User: I have a target and an antibody Fv, and I want to learn what makes a design better here. The target is a SiaC family regulatory phosphoprotein domain-containing protein from Cytophagales.

Target: MKSIFIKQTNKSPEVNFNYDTGELKITGNSLVQNSYEFYTPLLEWIDDYVRAPKAKNTKVYIKVVYFTTDASGFFIKILKRLEQLAMANHLVIIKWYYEEGDVDMRETISMFKSLVPQLNLEPIVVKEVF

Starting design, heavy and light variable domains: VH: EVQLQQSGPELVQPGASVKISCKTSGYFFTNYRMHWVKQSHGKSLEWIGGIKLGDGETSYKQSFKDKATLTVDKSSSTAYMELNSLTSEDSAVYYCATSSLEYWGQGTLVTVSA VL: DILLTQSPAILSVSPGERVSFSCRASQSVRFPLHWFQQRINGSPRLLIEYVNGLESGIPSRFSGSGSGTDFTLTINSVESEDIADYYCQQSYGEPYTFGSGTKLEIK

Where does the binder sit?

Advisor: Mostly on target helices, around Y36, E37, T40, P41, L43, E44, D47, V50, R51, K77, K80, R81, Q84, L85 and A88, plus N34 in a loop. The heavy chain covers the Y36 to E44 end, and the light chain covers D47 to R51 and K77 to A88. Each chain is numbered straight along its sequence. Everything here is computed, not measured: both the complexes and the binding outcomes are model predictions.

User: Trial 1 is light F31H, in CDR-L1. F31 packs against the target's V50, Q84, L85 and A88. Does the substitution strengthen how the binder holds onto the target?

Advisor: No, binding is predicted to get much weaker, so the starting design remains the best design so far. The model can't place H31 reliably. Histidine is smaller and more polar than phenylalanine, which probably suits this largely greasy patch less well.

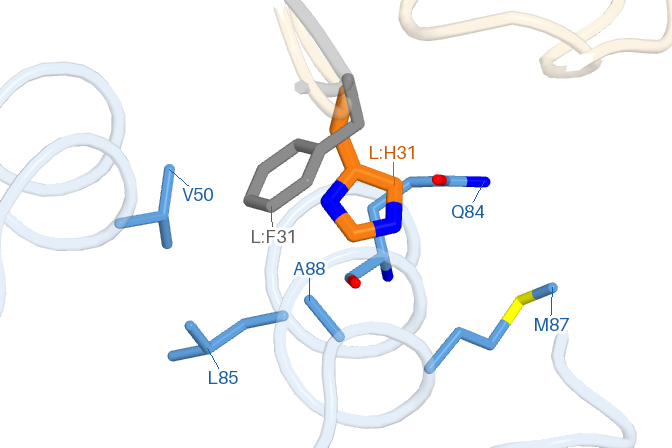
Light F31H beside target V50, Q84, L85, M87 and A88, laid onto the earlier pose, with the old side chain gray, the new one orange and the target blue. These views use one predicted model apiece and draw its polar contacts as dashes; the text goes by what most predictions agree on, which may be fewer bonds.

User: Trial 2 joins heavy R33Y + light F31E + light G53T. What do the old residues do, and is predicted binding worse or better?

Advisor: Heavy R33, in CDR-H1, makes a backbone hydrogen bond to the target's E44. Light F31 fills the patch just described, and light G53, in CDR-L2, has no steady contact. The prediction is much worse, and the start stands. None of the new residues has a dependable position. A charged glutamate in place of F31 is a likely problem, but the trial can't separate the three.

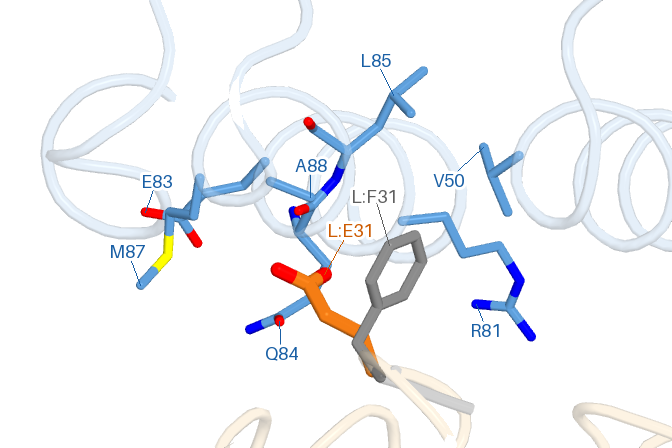
Light F31E near target V50, R81, E83, Q84, L85, M87 and A88, laid onto the earlier pose.

User: Trial 3 is heavy Y32R + heavy S99G + light N52T. In the computational model, does it tighten or loosen the complex?

Advisor: Before the change, heavy Y32 packs on the target's Y36 and T40, heavy S99 in CDR-H3 hydrogen-bonds to E44, and light N52 in CDR-L2 hydrogen-bonds to Q84. The combination loosens the modelled complex badly, and the start is kept. The new contacts are uncertain. Glycine has no side chain to offer E44, which may contribute.

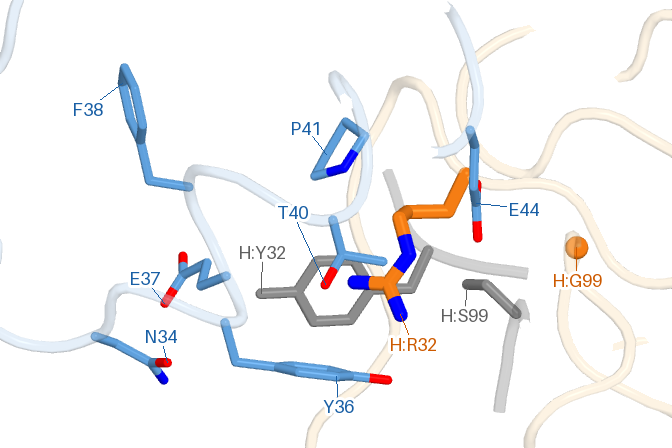
Heavy Y32R and S99G near target N34, Y36, E37, F38, T40, P41 and E44.

User: Trial 4 changes only the heavy chain: R33F + T98W + S99D. R33 and S99 both hydrogen-bond to the target's E44, R33 through its backbone, while T98 only grazes Y36. Does this reduce predicted affinity?

Advisor: Yes, affinity seems to fall sharply, and the start still leads. The new side chains can't be positioned with confidence. D99 would put a negative charge near E44, also negative, so repulsion is a plausible part of the loss.

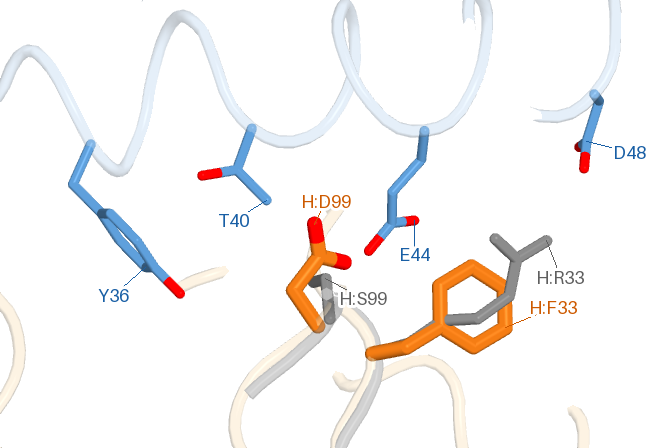
Heavy R33F and S99D near target Y36, T40, E44 and D48, laid onto the earlier pose.

User: Trial 5 is heavy T30H + light V51Q + light E55D. Does it strengthen the predicted hold on the target?

Advisor: Heavy T30 has no steady contact to lose. In CDR-L2, light V51 packs on the target's Q84, and light E55 forms a salt bridge with K77. Binding is predicted to be far weaker, so the start is retained. How the replacements sit is unclear. Aspartate keeps E55's charge but is shorter, so it may reach K77 less well.

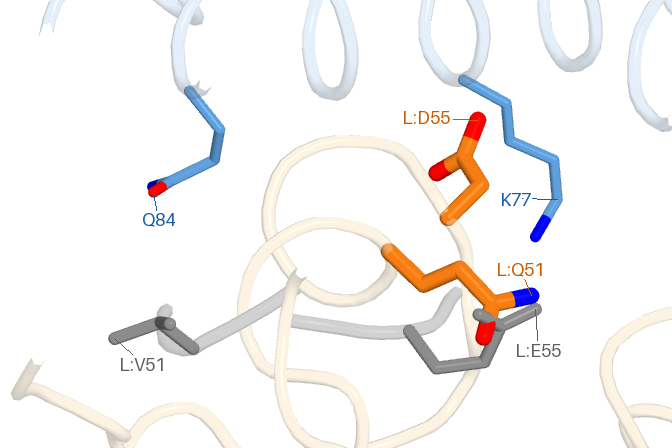
Light V51Q and E55D near target K77 and Q84, laid onto the earlier pose.

User: Trial 6 is heavy N31Y + heavy Y103S + light F31R. Is predicted binding worse or better?

Advisor: Heavy N31 packs on the target's P41, heavy Y103 packs on Y36, and light F31 holds its usual patch. The answer is much worse, with no change to the best design so far. The model is unsure of all three new residues. Serine is too small to replace Y103's aromatic surface, and arginine brings charge to F31's patch; either could hurt.

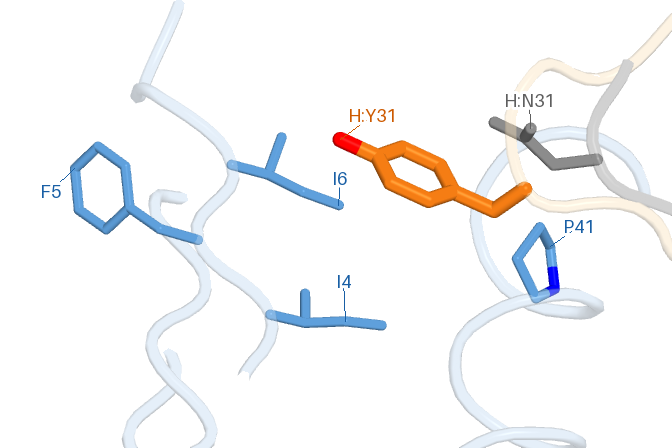
Heavy N31Y near target I4, F5, I6 and P41.

User: Trial 7 is heavy F28H + light F31Y + light S91E. Heavy F28 is only marginally near the target's E37, and light S91, in CDR-L3, makes a backbone hydrogen bond to R51. Does the modelled complex tighten or loosen?

Advisor: It loosens greatly, and the start is kept. No new contact can be trusted. Tyrosine is still aromatic but adds a polar hydroxyl, which may sit poorly where F31 was. With three substitutions together, that remains a guess.

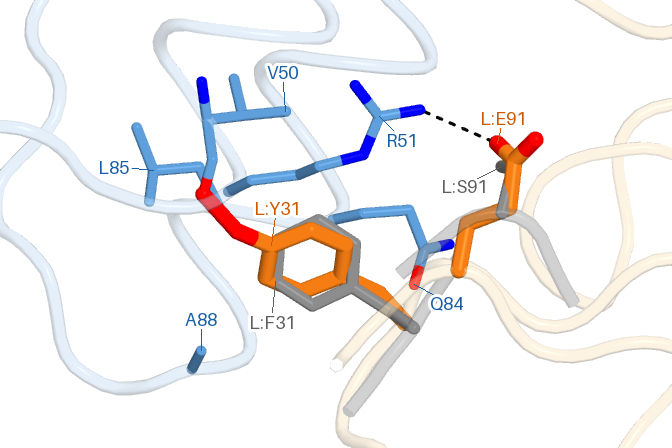
Light F31Y and S91E near target V50, R51, Q84, L85 and A88.

User: Trial 8 is heavy G26T + light Y50R + light S91Y. Does it reduce predicted affinity?

Advisor: Heavy G26 has no steady contact. Light Y50 is busy: it packs on the target's D47 and R81, hydrogen-bonds to D47, and makes a backbone hydrogen bond to Q84. Light S91 has its backbone bond to R51. Affinity seems to drop heavily, leaving the start in front. The replacements are poorly defined in the model. Losing Y50's aromatic ring is one likely cost.

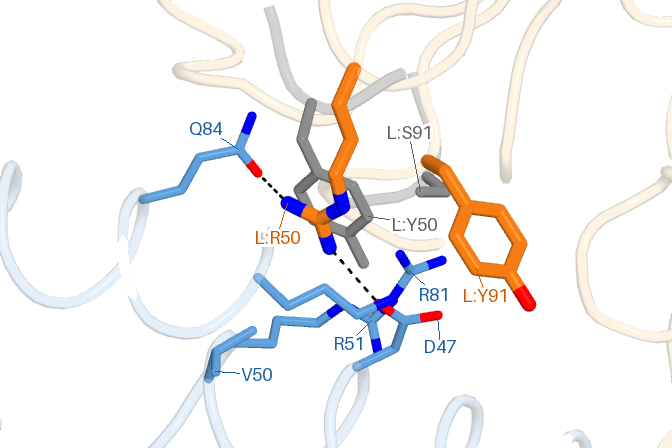
Light Y50R and S91Y near target D47, V50, R51, R81 and Q84.

User: Trial 9 is heavy Y32N + light E49D + light Y50D. Does it strengthen predicted binding?

Advisor: Heavy Y32 packs on the target's Y36 and T40, light E49 forms salt bridges with K77 and R81, and light Y50 has the contacts just listed. The prediction is again much weaker binding, and the start holds its place. The new arrangement isn't resolved. D50 would bring a negative charge close to D47, so repulsion may play a part.

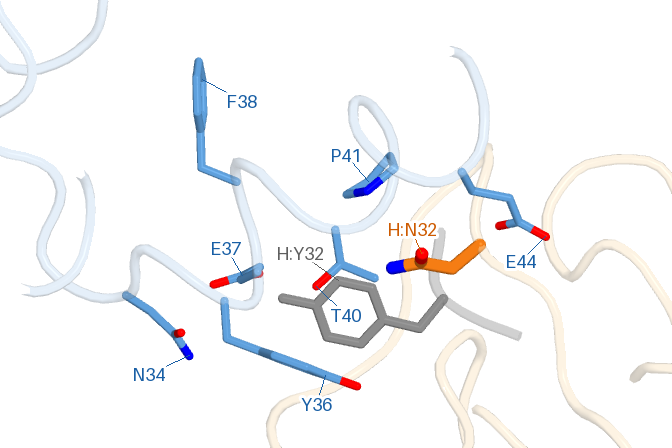
Heavy Y32N near target N34, Y36, E37, F38, T40, P41 and E44.

User: Trial 10 is heavy Y27I + heavy F28Y + light F31D. Is the predicted result worse or better?

Advisor: Heavy Y27 packs on the target's N34, heavy F28 lies at the edge of E37, and light F31 packs on V50, Q84, L85 and A88. It's much worse, so the start carries on. None of the three settles into a reliable position. Small, charged aspartate is a poor stand-in for a large aromatic ring, though the other two changes may matter as well.

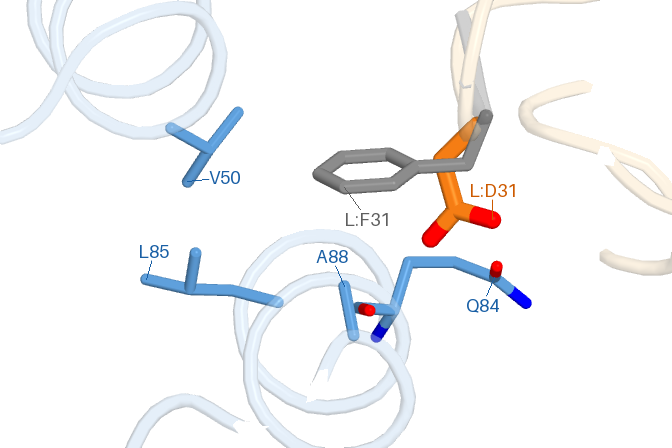
Light F31D near target V50, Q84, L85 and A88, laid onto the earlier pose.

User: Trial 11 is heavy F28K + heavy S99N + light F31M. Methionine is at least hydrophobic. Does the model show a tighter or looser complex?

Advisor: The residues replaced are F28 near the target's E37, S99 bonded to E44, and F31 in its patch. The complex is much looser, and the start stays. The new contacts can't be read. Methionine is greasy but not aromatic, so the ring itself may matter at light 31; the two heavy-chain changes leave that open.

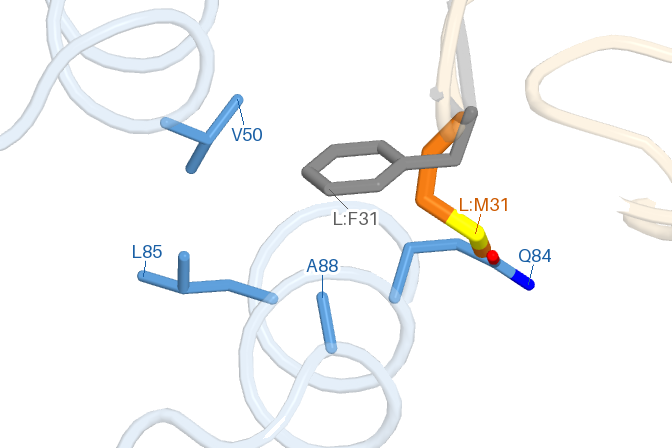
Light F31M near target V50, Q84, L85 and A88, laid onto the earlier pose.

User: Trial 12 is light P32F alone, next to F31 in CDR-L1. P32 makes no steady contact. Does the substitution reduce predicted affinity?

Advisor: No, affinity seems to increase, and P32F is carried forward in the new best design so far. F32 packs on the target's V50 and R51, and the neighbouring light R30 side chain adds a hydrogen bond to V50's backbone. A large aromatic side chain probably gains surface that proline left unused.

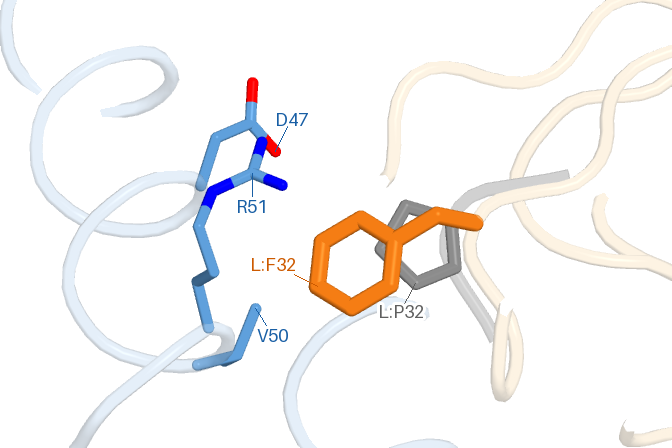
Light P32F near target D47, V50 and R51.

User: Trial 13 builds on that with heavy Y32H + heavy E102D + light Y92A. Does it strengthen the predicted hold?

Advisor: In this design, heavy Y32 hydrogen-bonds to the target's Y36 and packs on Y36 and T40. Heavy E102, in CDR-H3, is only loosely near Y36 and K77, and light Y92 makes a backbone hydrogen bond to R51. Binding is predicted to be stronger, and all three changes are kept. Yet H32 retains the packing without the hydrogen bond, D102 is as loosely placed as E102, and A92 keeps the backbone bond. These contacts don't explain the gain.

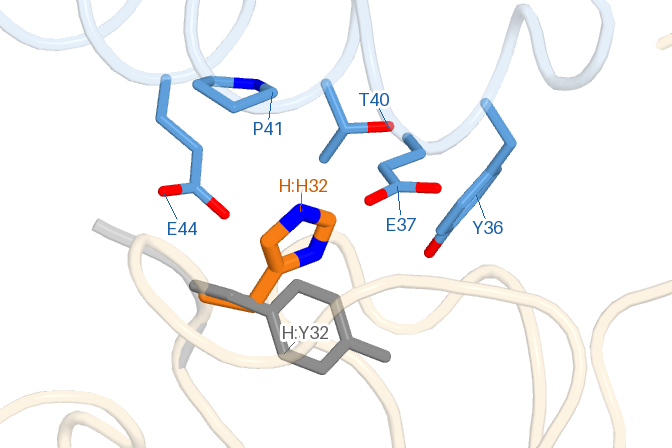
Heavy Y32H near target Y36, E37, T40, P41 and E44.

User: Trial 14 adds heavy F28T + heavy S100L + light S91K. Is predicted binding worse or better?

Advisor: Heavy F28 now packs on the target's E37 and bonds to it through its backbone, heavy S100 has no steady contact, and light S91 has its backbone bond to R51. The prediction is better, and all three join the best design so far. T28 still packs on and hydrogen-bonds to E37, K91 keeps the backbone bond, and L100 newly packs on T40 and L43. Heavy D102 gains packing on Y36, while N31 loses P41 and H32 loses Y36. L100's added hydrophobic contact may help, but the trial doesn't isolate it.

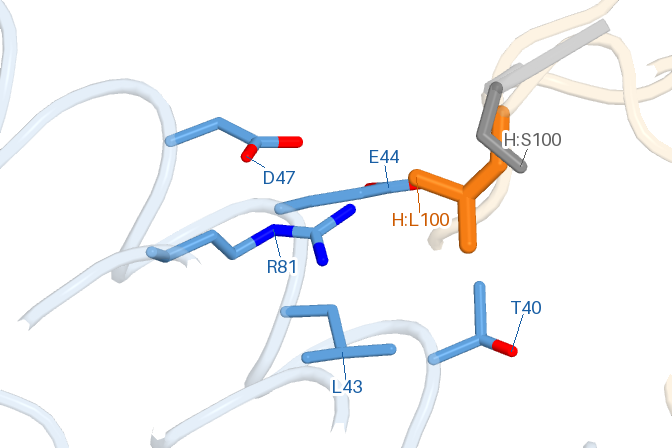
Heavy S100L near target T40, L43, E44, D47 and R81.

User: Trial 15 is light R30W alone. The R30 side chain hydrogen-bonds to the backbone of the target's V50 and R51. Does the modelled complex tighten or loosen?

Advisor: It loosens severely, so R30 stays. W30 finds no steady contact, and light F31 loses its packing on A88. New heavy-chain contacts, Y27 on E37 and T98 with Y36, don't make up for it. Tryptophan is unlikely to replace arginine's hydrogen bonds here.

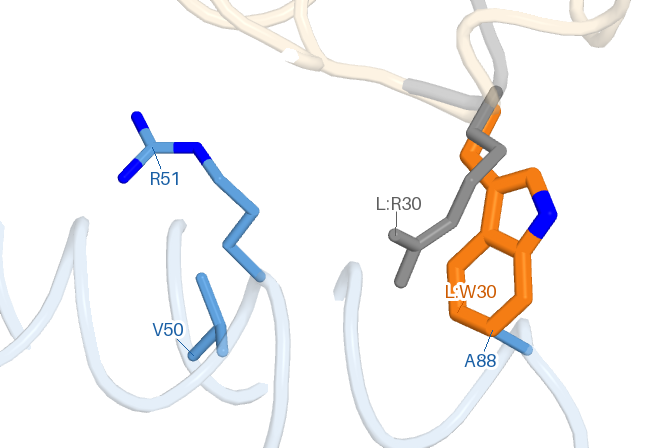
Light R30W near target V50, R51 and A88.

User: Trial 16 is light F32W alone, swapping the ring that packs on V50 and R51 for a larger one. Does it reduce predicted affinity?

Advisor: Yes, affinity seems to fall steeply, and F32 stays. W32 still packs on V50 and R51, but light R30 loses both hydrogen bonds and F31 loses L85. Heavy Y27, N31 and H32 gain packing on E37, P41 and Y36 respectively, without rescuing the prediction. The bulkier ring may disturb its neighbours.

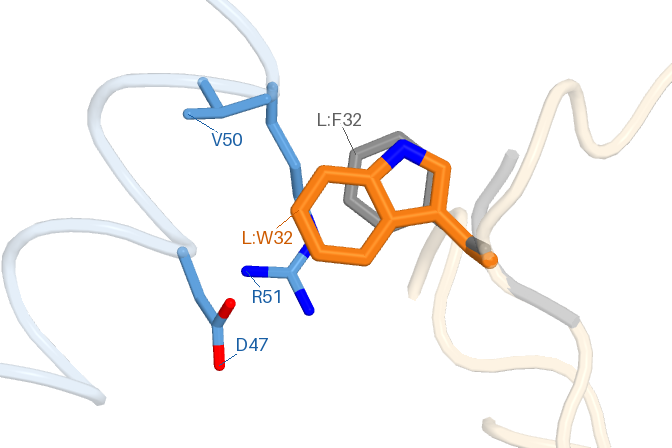
Light F32W near target D47, V50 and R51.

User: So which design is best overall?

Advisor: The one from trial 14, predicted to bind far better than the start. It carries heavy F28T + Y32H + S100L + E102D and light P32F + S91K + Y92A.

Final design, heavy and light variable domains: VH: EVQLQQSGPELVQPGASVKISCKTSGYTFTNHRMHWVKQSHGKSLEWIGGIKLGDGETSYKQSFKDKATLTVDKSSSTAYMELNSLTSEDSAVYYCATSLLDYWGQGTLVTVSA VL: DILLTQSPAILSVSPGERVSFSCRASQSVRFFLHWFQQRINGSPRLLIEYVNGLESGIPSRFSGSGSGTDFTLTINSVESEDIADYYCQQKAGEPYTFGSGTKLEIK

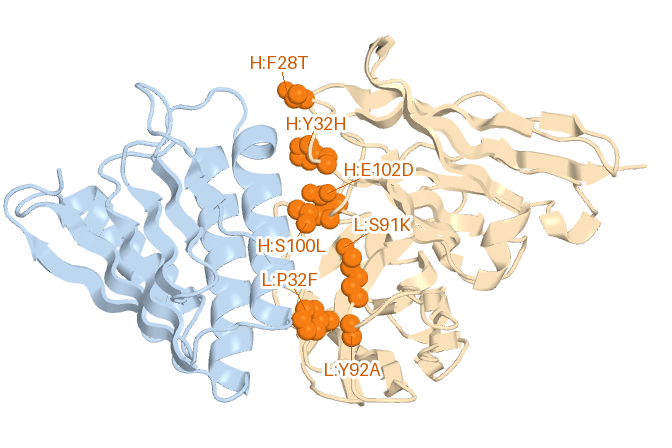
The whole final complex, target pale blue and binder pale orange, with the changed side chains as orange spheres.

User: What does this target want from a binder?

Advisor: The predictions favor a light chain anchored by CDR-L1. Keep phenylalanine at light 31, against V50, Q84, L85 and A88: histidine alone fails there, and glutamate, arginine, tyrosine, aspartate and methionine all fail in combinations. Keep R30 for its hydrogen bonds to the V50 and R51 backbone, and phenylalanine at 32, since tryptophan is too disruptive in the model.

Around these, keep light Y50 for D47, R81 and Q84, N52 for Q84, and the acids E49 and E55 for R81 and K77. Changes at these four appear only in losing combinations, so their individual weight is uncertain. Light 91 and 92 bond to R51 through their backbones, and lysine and alanine are accepted there.

On the heavy chain, the best design has threonine at 28 by E37, histidine at 32 on T40 and P41, serine at 99 for E44, leucine at 100 on T40 and L43, and aspartate at 102 and tyrosine at 103 on Y36. The gains at 28, 32, 100 and 102 came in groups, so none has proven credit. Avoid polar or charged replacements for light F31, and be wary of new acids facing E44 or D47.